# Binder side chains at the effector binding domain of a bacterial transcription activator

A tryptophan on one of the target's helices is the landmark of this site, which also offers tyrosines, phenylalanines and charged loops. The target is the effector binding domain of a bacterial transcription activator from the Bacteroidota/Chlorobiota group, and the binder is an 81-residue protein with four helices. All structures and binding effects described here are computed, and none has been measured.

Target sequence: MEVRIVQLNSQPALSISVTCTFAELGNKFGEIYSEIGAYIKSNSIKAAGYPFGIYHSFSPEKIELEAGIPVEAGAAGEGRIKTMQTYGGKAANGTFTGHYDKLKEAWQLFAKLVDDEKHELNGPCFEVYVTDPEEEPDSSKWITELYTPVK

Starting binder: QEDDSFGFRLSSYFYHHAAKSAAYIFLLFLLRKSKDMSYEELEEYVDRFLERVAKDYDKEFADELREDFERVLEKIKARRQ

The two are predicted to dock like this:
């Protein structure tokens, strides 16, 4: 994995934010994307990018997660589906290719490389899920982008 | 059809792995937060986190994480000297 410094453009998005335990994360991702997916379909909203997950904070007891998808400008949310702007600015980026069973090793390596290169961290980490597993059955080709904001 | 595939099927593939990857994302959060904490506070924060992982998720995974987190704590300690 190579760490790159990139300049990201902010995008309009729909998201849901939850506070959950470490063990609940997978279920919360599933609930969030199912709810946003159904909402987008029912309202004929156009997706404008790839799904993402933002890890806003950790305590020993709880995680604050925001997950969503970029959408066309002017789309409105409903209930706990909120409009937001994705991160715009400077970030360290790592590209992981492969099945999600190796994603923890990718984050471990990314964290090590970012720290070794002495980048000054400046906000919550996030993932962008570039490959839809339903459109690419070969998991060796699945792309997940890792990001941490930097100064 | 595309909307259904997007929301539901991504979560099906991702479900088992989100928790484990988040543990290493916590490592980056800890590195960012370490500037505002004493070394003793960092040790306590890590210990409490690993106790929660062991209790609420998987003890073997928590033991695996402890080794990695102790290395990061040693690195932070060395930088402060």
């Amino acid at each position: 994995m190579e760490v790159r410094i990139v300049q990201l453009n902010s995008q309009p998005a729909l998201s849901i934010s939850v506070t959950c335990t470490f063990a609940e994360l997978g279920n919360k991702f599933g609930e969030i994307y199912s709810e946003i997916g159904a909402y987008i379909k029912s309202n004929s909203i156009k997706a404008a990018g790839y799904p993402f997950g933002i890890y806003h904070s950790f305590s020993p007891e709880k995680i604050e997660l925001e997950a969503g998808i970029p959408v066309e400008a002017g789309a409105a949310g409903e209930g706990r589906i909120k409009t937001m702007q994705t991160y715009g600015g400077k970030a360290a980026n790592g590209t992981f290719t492969g099945h999600y069973d190796k994603l923890k090793e990718a984050w471990q390596l990314f964290a090590k490389l970012v720290d070794d290169e002495k980048h000054e961290l400046n906000g919550p980490c996030f993932e962008v899920y570039v490959t839809d597993p339903e459109e690419e059955p070969d998991s060796s080709k699945w792309i997940t982008e890792l990001y941490t904001p930097v100064k | 059809q595309e909307d259904d595939s997007f929301g539901f099927r991504l979560s099906s593939y991702f479900y088992h792995h989100a928790a484990k990857s988040a543990a290493y994302i916590f490592l980056l959060f800890l590195l960012r937060k370490s500037k505002d904490m004493s070394y003793e506070e960092l040790e306590e924060y890590v210990d409490r986190f690993l106790e929660r992982v062991a209790k609420d998720y998987d003890k073997e995974f928590a033991d695996e994480l402890r080794e990695d987190f102790e290395r990061v704590l040693e690195k932070i300690k060395a930088r402060r000297q």

The binder's second helix lies along that tryptophan, the target's Trp107, while its first helix meets the target's Phe29, Tyr100 and Tyr129. Each step changes binder residues in the best design so far and is judged against that design.

## 1. Lys20, Ala23 and Leu31

Changing Lys20 to Ile, Ala23 to Glu and Leu31 to Val brings a large predicted loss, and the starting design stays. The original residues rest against the target's Lys104, Phe22 and Asp115, respectively. The variant cannot be placed reliably on the target, so its contacts offer no explanation. A carboxylate beside the target's nonpolar Phe22 is one possible cause.

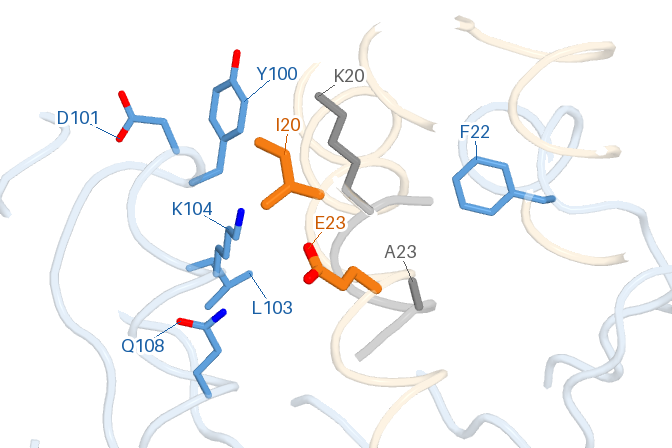
Lys20 to Ile and Ala23 to Glu near the target's Phe22 and Lys104, with old side chains in gray, new ones in orange and target residues in blue. Each close-up shows one of several predicted models, with close polar atoms joined by dashes; the text follows the consensus of the predictions, so the two can differ.

## 2. Phe29 and Tyr45

With the binder's Phe29 changed to Tyr and Tyr45 to His, predicted affinity falls, and neither is kept. The new tyrosine still lies against the target's Ser57 and Phe58. His45 stays on the target's Pro60 but lacks the old hydrogen bond to the Phe58 backbone, and the binder's Tyr15 parts from the target's Asn27. Either change could be responsible.

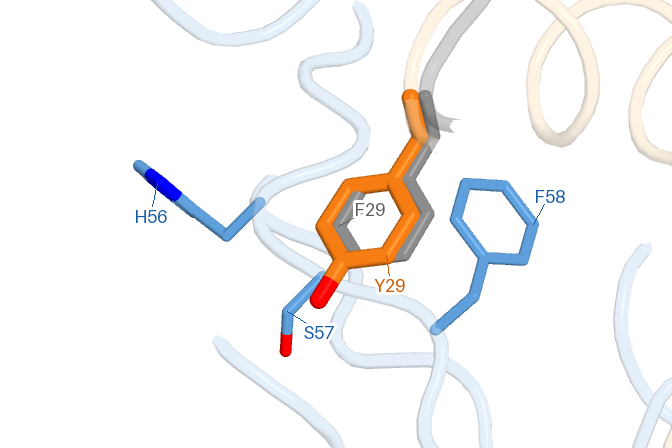
The binder's Phe29 to Tyr beside the target's His56, Ser57 and Phe58.

## 3. Phe14 and Arg52

Phe14 to Tyr with Arg52 to Gly gives a predicted gain, and both are carried forward. The ring at 14 keeps its place among the target's Phe29, Tyr100, Leu103 and Tyr129, and its new hydroxyl hydrogen-bonds to the target's Glu127. Gly52 gives up contact with the target's Pro60 and Glu61. The likelier source of the gain is the tyrosine, which supplies a polar partner without sacrificing aromatic packing.

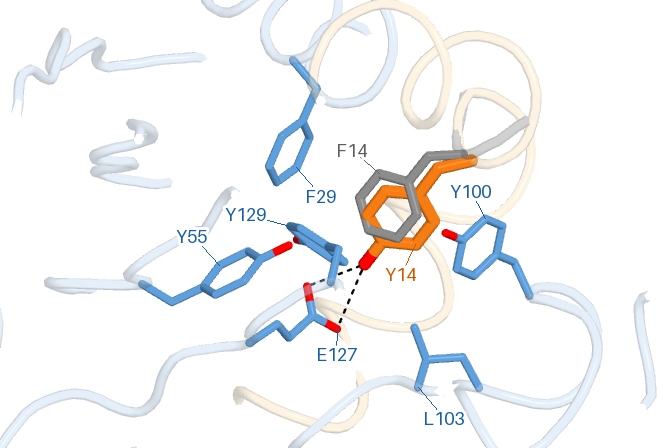
Phe14 to Tyr among the target's Phe29, Tyr55, Tyr100, Leu103, Glu127 and Tyr129.

## 4. Phe8 and Ser11

Changing Phe8 to Glu and Ser11 to Ala is expected to make a stronger binder, which becomes the best design so far. Phe8 only leaned on the target's Ser34, whereas Glu8 hydrogen-bonds to it and also reaches Tyr33. Ala11 sits against the target's Phe29, as the serine did. Alanine favors helices and suits a nonpolar neighbor, so both changes may contribute.

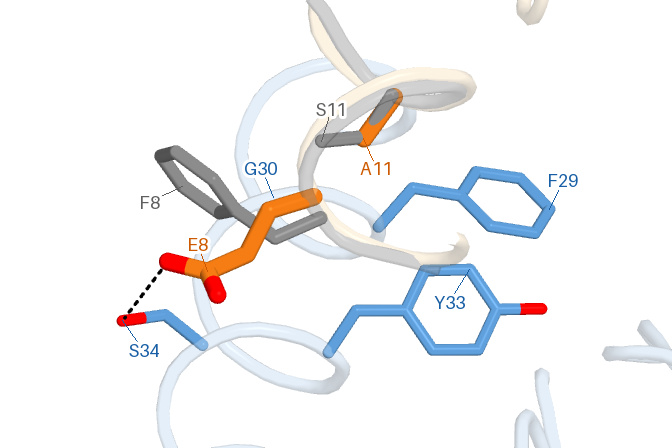
Phe8 to Glu and Ser11 to Ala beside the target's Phe29, Gly30, Tyr33 and Ser34.

## 5. Tyr15 and Asp56

Tyr15 to His with Asp56 to Met produces a predicted loss and is set aside. His15 keeps the contacts with the target's Gly26 and Asn27 and adds a hydrogen bond to Asn27. Met56, like the aspartate, only grazes the target's Ala23. These contacts do not explain the result, although packing loosens elsewhere, including between the binder's Leu10 and the target's Tyr100.

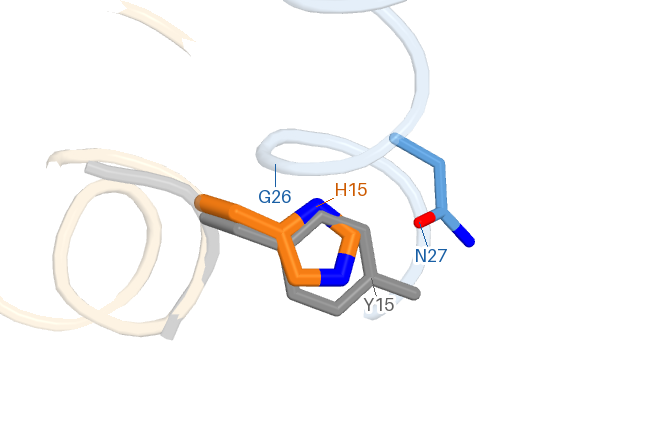
Tyr15 to His beside the target's Gly26 and Asn27.

## 6. Leu28 and Arg48

After Leu28 to Glu and Arg48 to Ser, predicted affinity falls steeply, and the pair is dropped. Leu28 fills a hydrophobic pocket formed by the target's Trp107, Phe110, Ala111, Val114, Leu121 and Cys125. Glu28 touches only Ala111, while Ser48 preserves the contact with the target's Pro60. The glutamate probably dominates, since burying a charge is costly and the pocket's packing is lost.

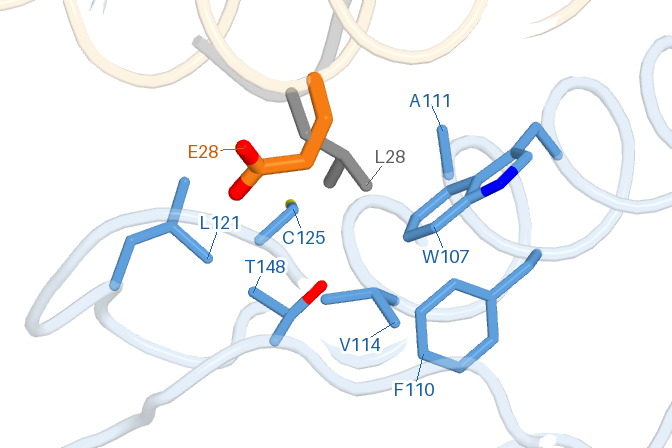
Leu28 to Glu among the target's Trp107, Phe110, Ala111, Val114, Leu121 and Cys125.

## 7. Tyr13 and Arg32

A design with Tyr13 to Val and Arg32 to Asn is expected to be a weaker binder and goes no further. Val13 keeps the target's Tyr100 and Trp142 but trades Pro133 for His99. Arg32 runs along the target's Leu121, Asn122 and Gly123 and hydrogen-bonds to the Gly123 backbone, whereas Asn32 meets only Leu121. Shorter reach at either position may account for the loss.

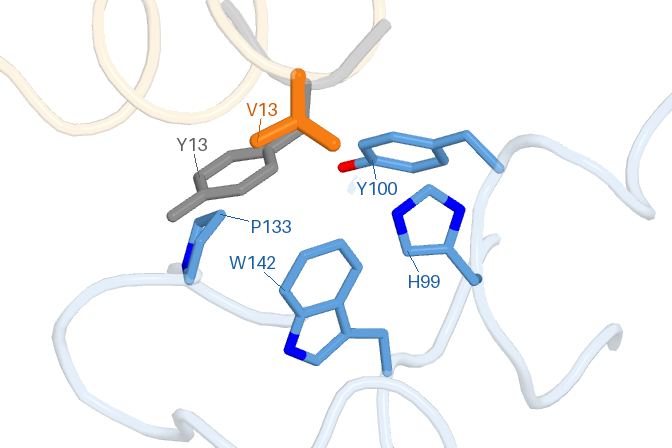
Tyr13 to Val near the target's His99, Tyr100, Pro133 and Trp142.

## 8. Arg9 and Leu28

Arg9 to Tyr together with Leu28 to Ile causes a large predicted loss, so both are discarded. Arg9 forms salt bridges with the target's Asp132 and Glu134, while the uncharged tyrosine merely rests on Glu134. Ile28 remains in the pocket but no longer touches the target's Val114 or Leu121. Both lose contacts, and this step alone cannot divide the cost.

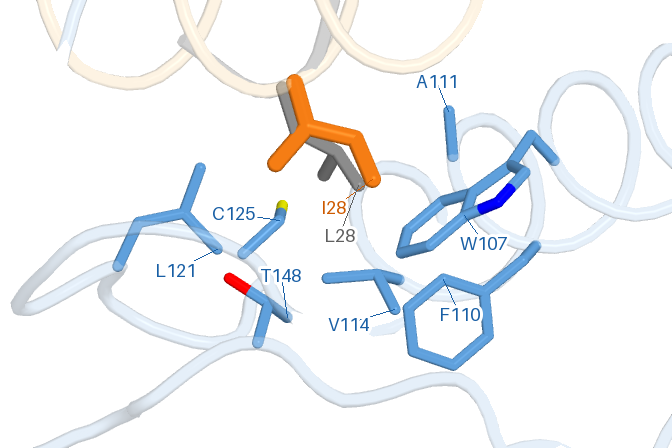
Leu28 to Ile among the target's Trp107, Phe110, Val114, Leu121 and Cys125.

## 9. Leu10, Tyr24 and Val53

Leu10 to Val, Tyr24 to Met and Val53 to Leu leave predicted affinity about level, and none is adopted. Val10 holds the target's Tyr100 and Tyr129 but loses Tyr33 and Pro51. Met24 covers the target's Lys104, Trp107 and Gln108 as the tyrosine did, and Leu53 newly reaches the target's Phe22. Packing lost in one place may be recovered in another.

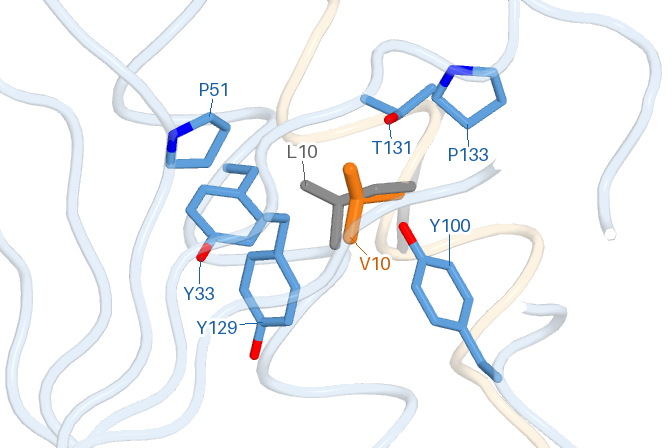
Leu10 to Val near the target's Tyr33, Pro51, Tyr100 and Tyr129.

## 10. Gly7 and Ala22

Predicted affinity falls sharply with Gly7 to Gln and Ala22 to Met, and the pair is rejected. Gly7 only brushes the target's Tyr33 and Pro51, whereas Gln7 extends to its Ile69. Met22 keeps the target's Tyr55 but exchanges Phe22 for Leu25. The binder's Glu8 also loses its hold on the target's Tyr33 and Ser34, suggesting that added bulk displaces the first helix.

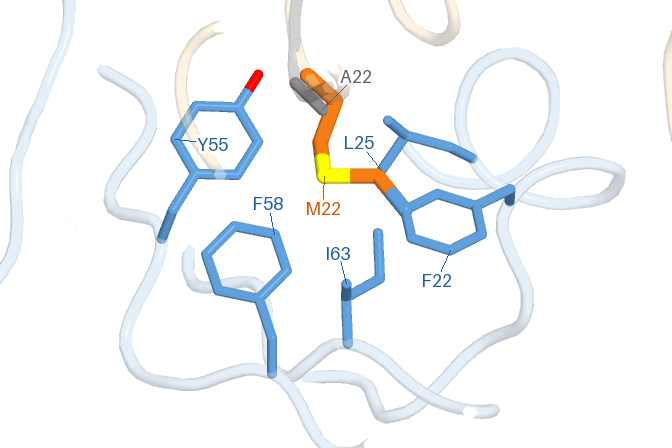
Ala22 to Met near the target's Phe22, Leu25, Tyr55 and Phe58.

## 11. Lys20, Leu31 and Arg48

Lys20 to Glu, Leu31 to Ala and Arg48 to Leu make little predicted difference and are not retained. Glu20 gains a salt bridge with the target's Lys104, Ala31 withdraws from the target's Asp115, and Leu48 stays on its Pro60. The salt bridge may offset lost packing, or add little because water competes for it. Tolerance at 20 and 31 casts more suspicion on Glu23 in step 1, though the substitutions differ.

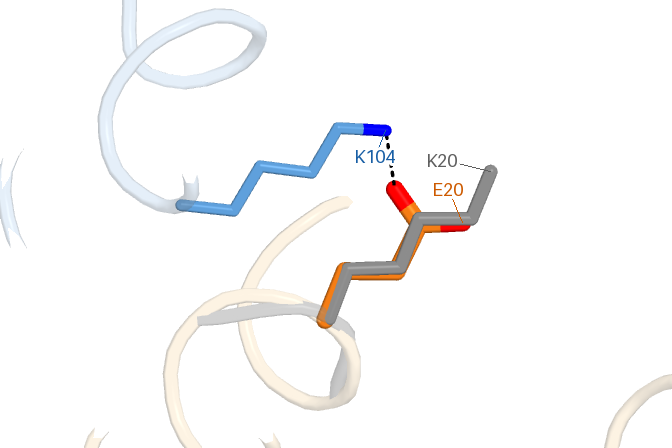
Lys20 to Glu beside the target's Lys104.

## 12. Leu28, Tyr45 and Val53

With Leu28 to Ile, Tyr45 to Asn and Val53 to Tyr, predicted affinity is essentially unchanged, and the best design so far stands. Ile28 again misses the target's Val114 and Leu121. Asn45 loses the hydrogen bond to the target's Phe58 backbone, while Tyr53 gains contact with its Phe22. Unless that contact compensates heavily, isoleucine is tolerable, pointing to Arg9 to Tyr as the main cost in step 8. Likewise, the missing hydrogen bond alone may not explain step 2.

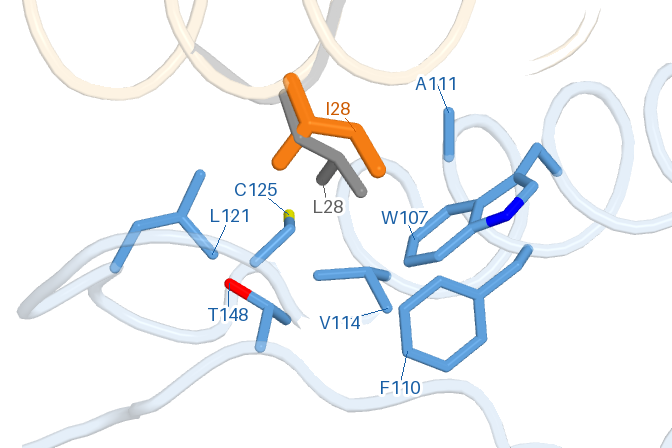
Leu28 to Ile beside the target's Trp107, Phe110, Ala111, Val114 and Cys125.

## 13. Phe6 and Ala11

Changing Phe6 to Trp and Ala11 to His is expected to give a much weaker binder, and neither is kept. Trp6 stays on the target's Pro51 and the loop from Thr131 to Pro133, swapping Val130 for Tyr129. His11 leaves the target's Phe29 for Gly30. The binder's Glu8 and Arg9 also lose packing, as though the first helix cannot seat the larger rings.

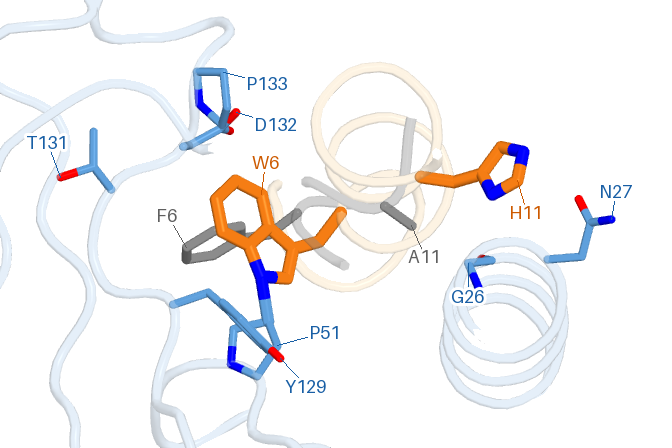
Phe6 to Trp and Ala11 to His, with the target's Gly26, Asn27, Pro51, Tyr129 and Pro133.

## 14. Glu8 and Leu28

A large predicted loss follows Glu8 to His and Leu28 to Tyr, and both are abandoned. His8 touches the target's Ser34 without hydrogen-bonding to it and loses Tyr33. Tyr28 gains a hydrogen bond to the target's Thr148 but loses Trp107, Phe110 and Val114. Its ring probably fits poorly where a branched aliphatic chain sits well, though the histidine may share the cost.

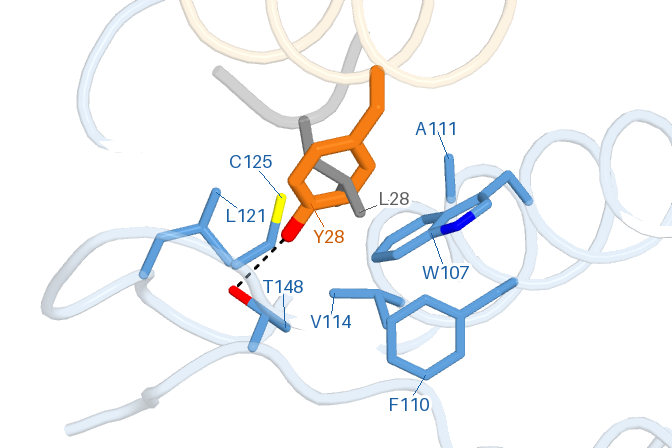
Leu28 to Tyr among the target's Trp107, Phe110, Val114, Cys125 and Thr148.

## 15. Ser21 and Leu28

Ser21 to Arg with Leu28 to Arg makes predicted affinity fall heavily, and the variant is dropped. Ser21 hydrogen-bonds to the backbone of the target's Lys104, and Leu28 occupies the hydrophobic pocket. No trustworthy bound arrangement emerges with the arginines. Long, charged chains at these close-fitting positions are a plausible cause, consistent with step 6.

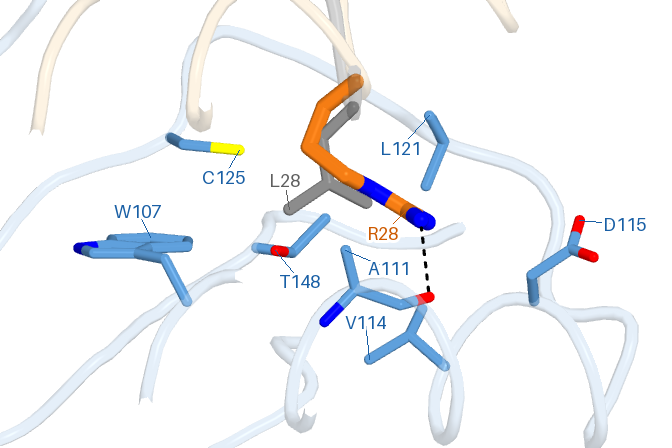
Leu28 to Arg near the target's Trp107, Val114, Asp115 and Leu121.

## 16. His17, Ala19 and Arg32

His17 to Phe, Ala19 to Pro and Arg32 to Lys yield no clear predicted gain or loss and are not carried forward. Phe17 adds the target's His99 to its contacts with Tyr100 and Asp101, and Pro19 adds the target's Leu25 to Phe22. Lys32 packs less widely than arginine but keeps the hydrogen bond to the target's Gly123 backbone. Either long, basic residue seems able to reach this loop.

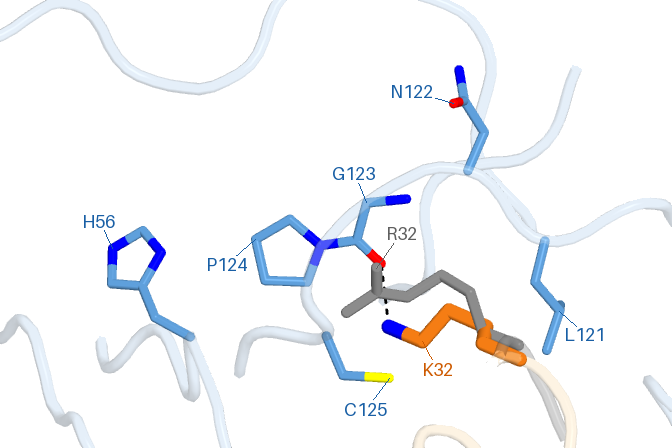
Arg32 to Lys beside the target's Leu121, Asn122 and Gly123.

## 17. Tyr13, Ile25 and Asp56

With Tyr13 to Glu, Ile25 to Ala and Asp56 to Thr, predicted affinity rises, and all three are kept. Glu13 preserves the contacts with the target's Tyr100, Pro133 and Trp142, so a ring appears unnecessary there. Ala25 retains the target's Tyr55 and Trp107 but loses Phe58 and Cys125, and Thr56 gains the target's Thr21 and Glu61. The binder's Ser21 and Leu27 newly meet the target's Leu103 and Gln108, respectively. The smaller alanine may let the second helix settle closer, but no change is tested alone.

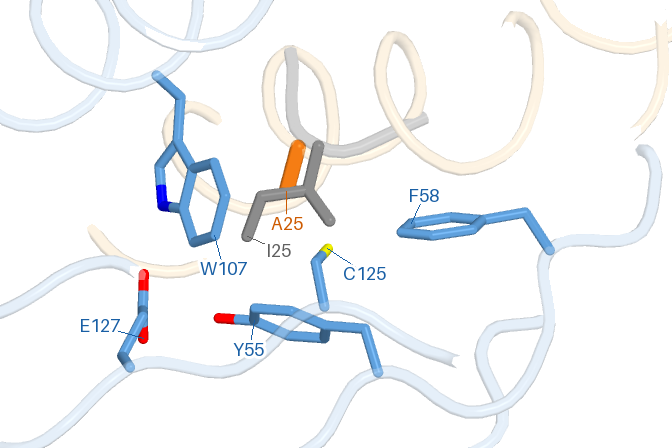
Ile25 to Ala among the target's Tyr55, Phe58, Trp107 and Cys125.

## The resulting design

The best design overall combines the changes from steps 3, 4 and 17. Its interface is modelled with confidence, and it is expected to be a much stronger binder than the starting design.

Final binder: QEDDSFGERLASEYYHHAAKSAAYAFLLFLLRKSKDMSYEELEEYVDRFLEGVAKTYDKEFADELREDFERVLEKIKARRQ

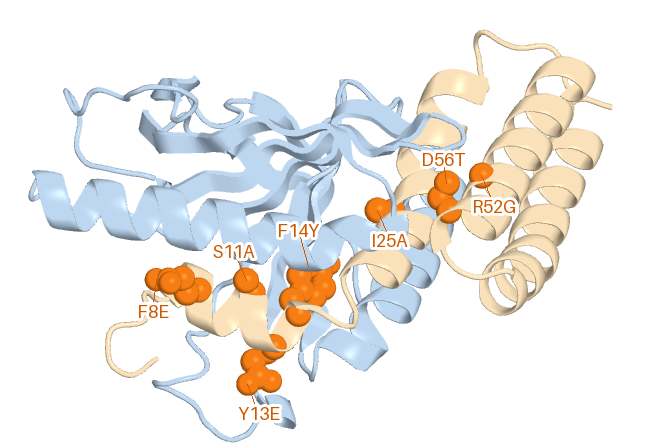
The final complex, with the target in pale blue, the binder in pale orange and side chains that differ from the start as orange spheres.

## What the target asks of a binder

Because changes come in groups, each preference is an inference. On the binder's second helix, the predictions favor leucine at 28, in the pocket beside the target's Trp107. Isoleucine can be tolerated, whereas every variant with a charge or a ring there shows a large predicted loss. Position 32 suits arginine or lysine, which can reach the target's Gly123 backbone.

On the first helix, the predictions favor Arg9 against the target's Asp132 and Glu134, Tyr14 among the target's aromatic rings with its hydroxyl on Glu127, and Glu8 bonded to the target's Ser34. Binder positions 20, 31 and 48 appear more permissive.

Where the binder's helices lie close to the target, the predictions favor small residues: glycine at 7, serine at 21 and alanine at 11, 22, 23 and 25. Bulk or charge at these positions is best avoided, as is giving up hydrophobic packing for a new hydrogen bond.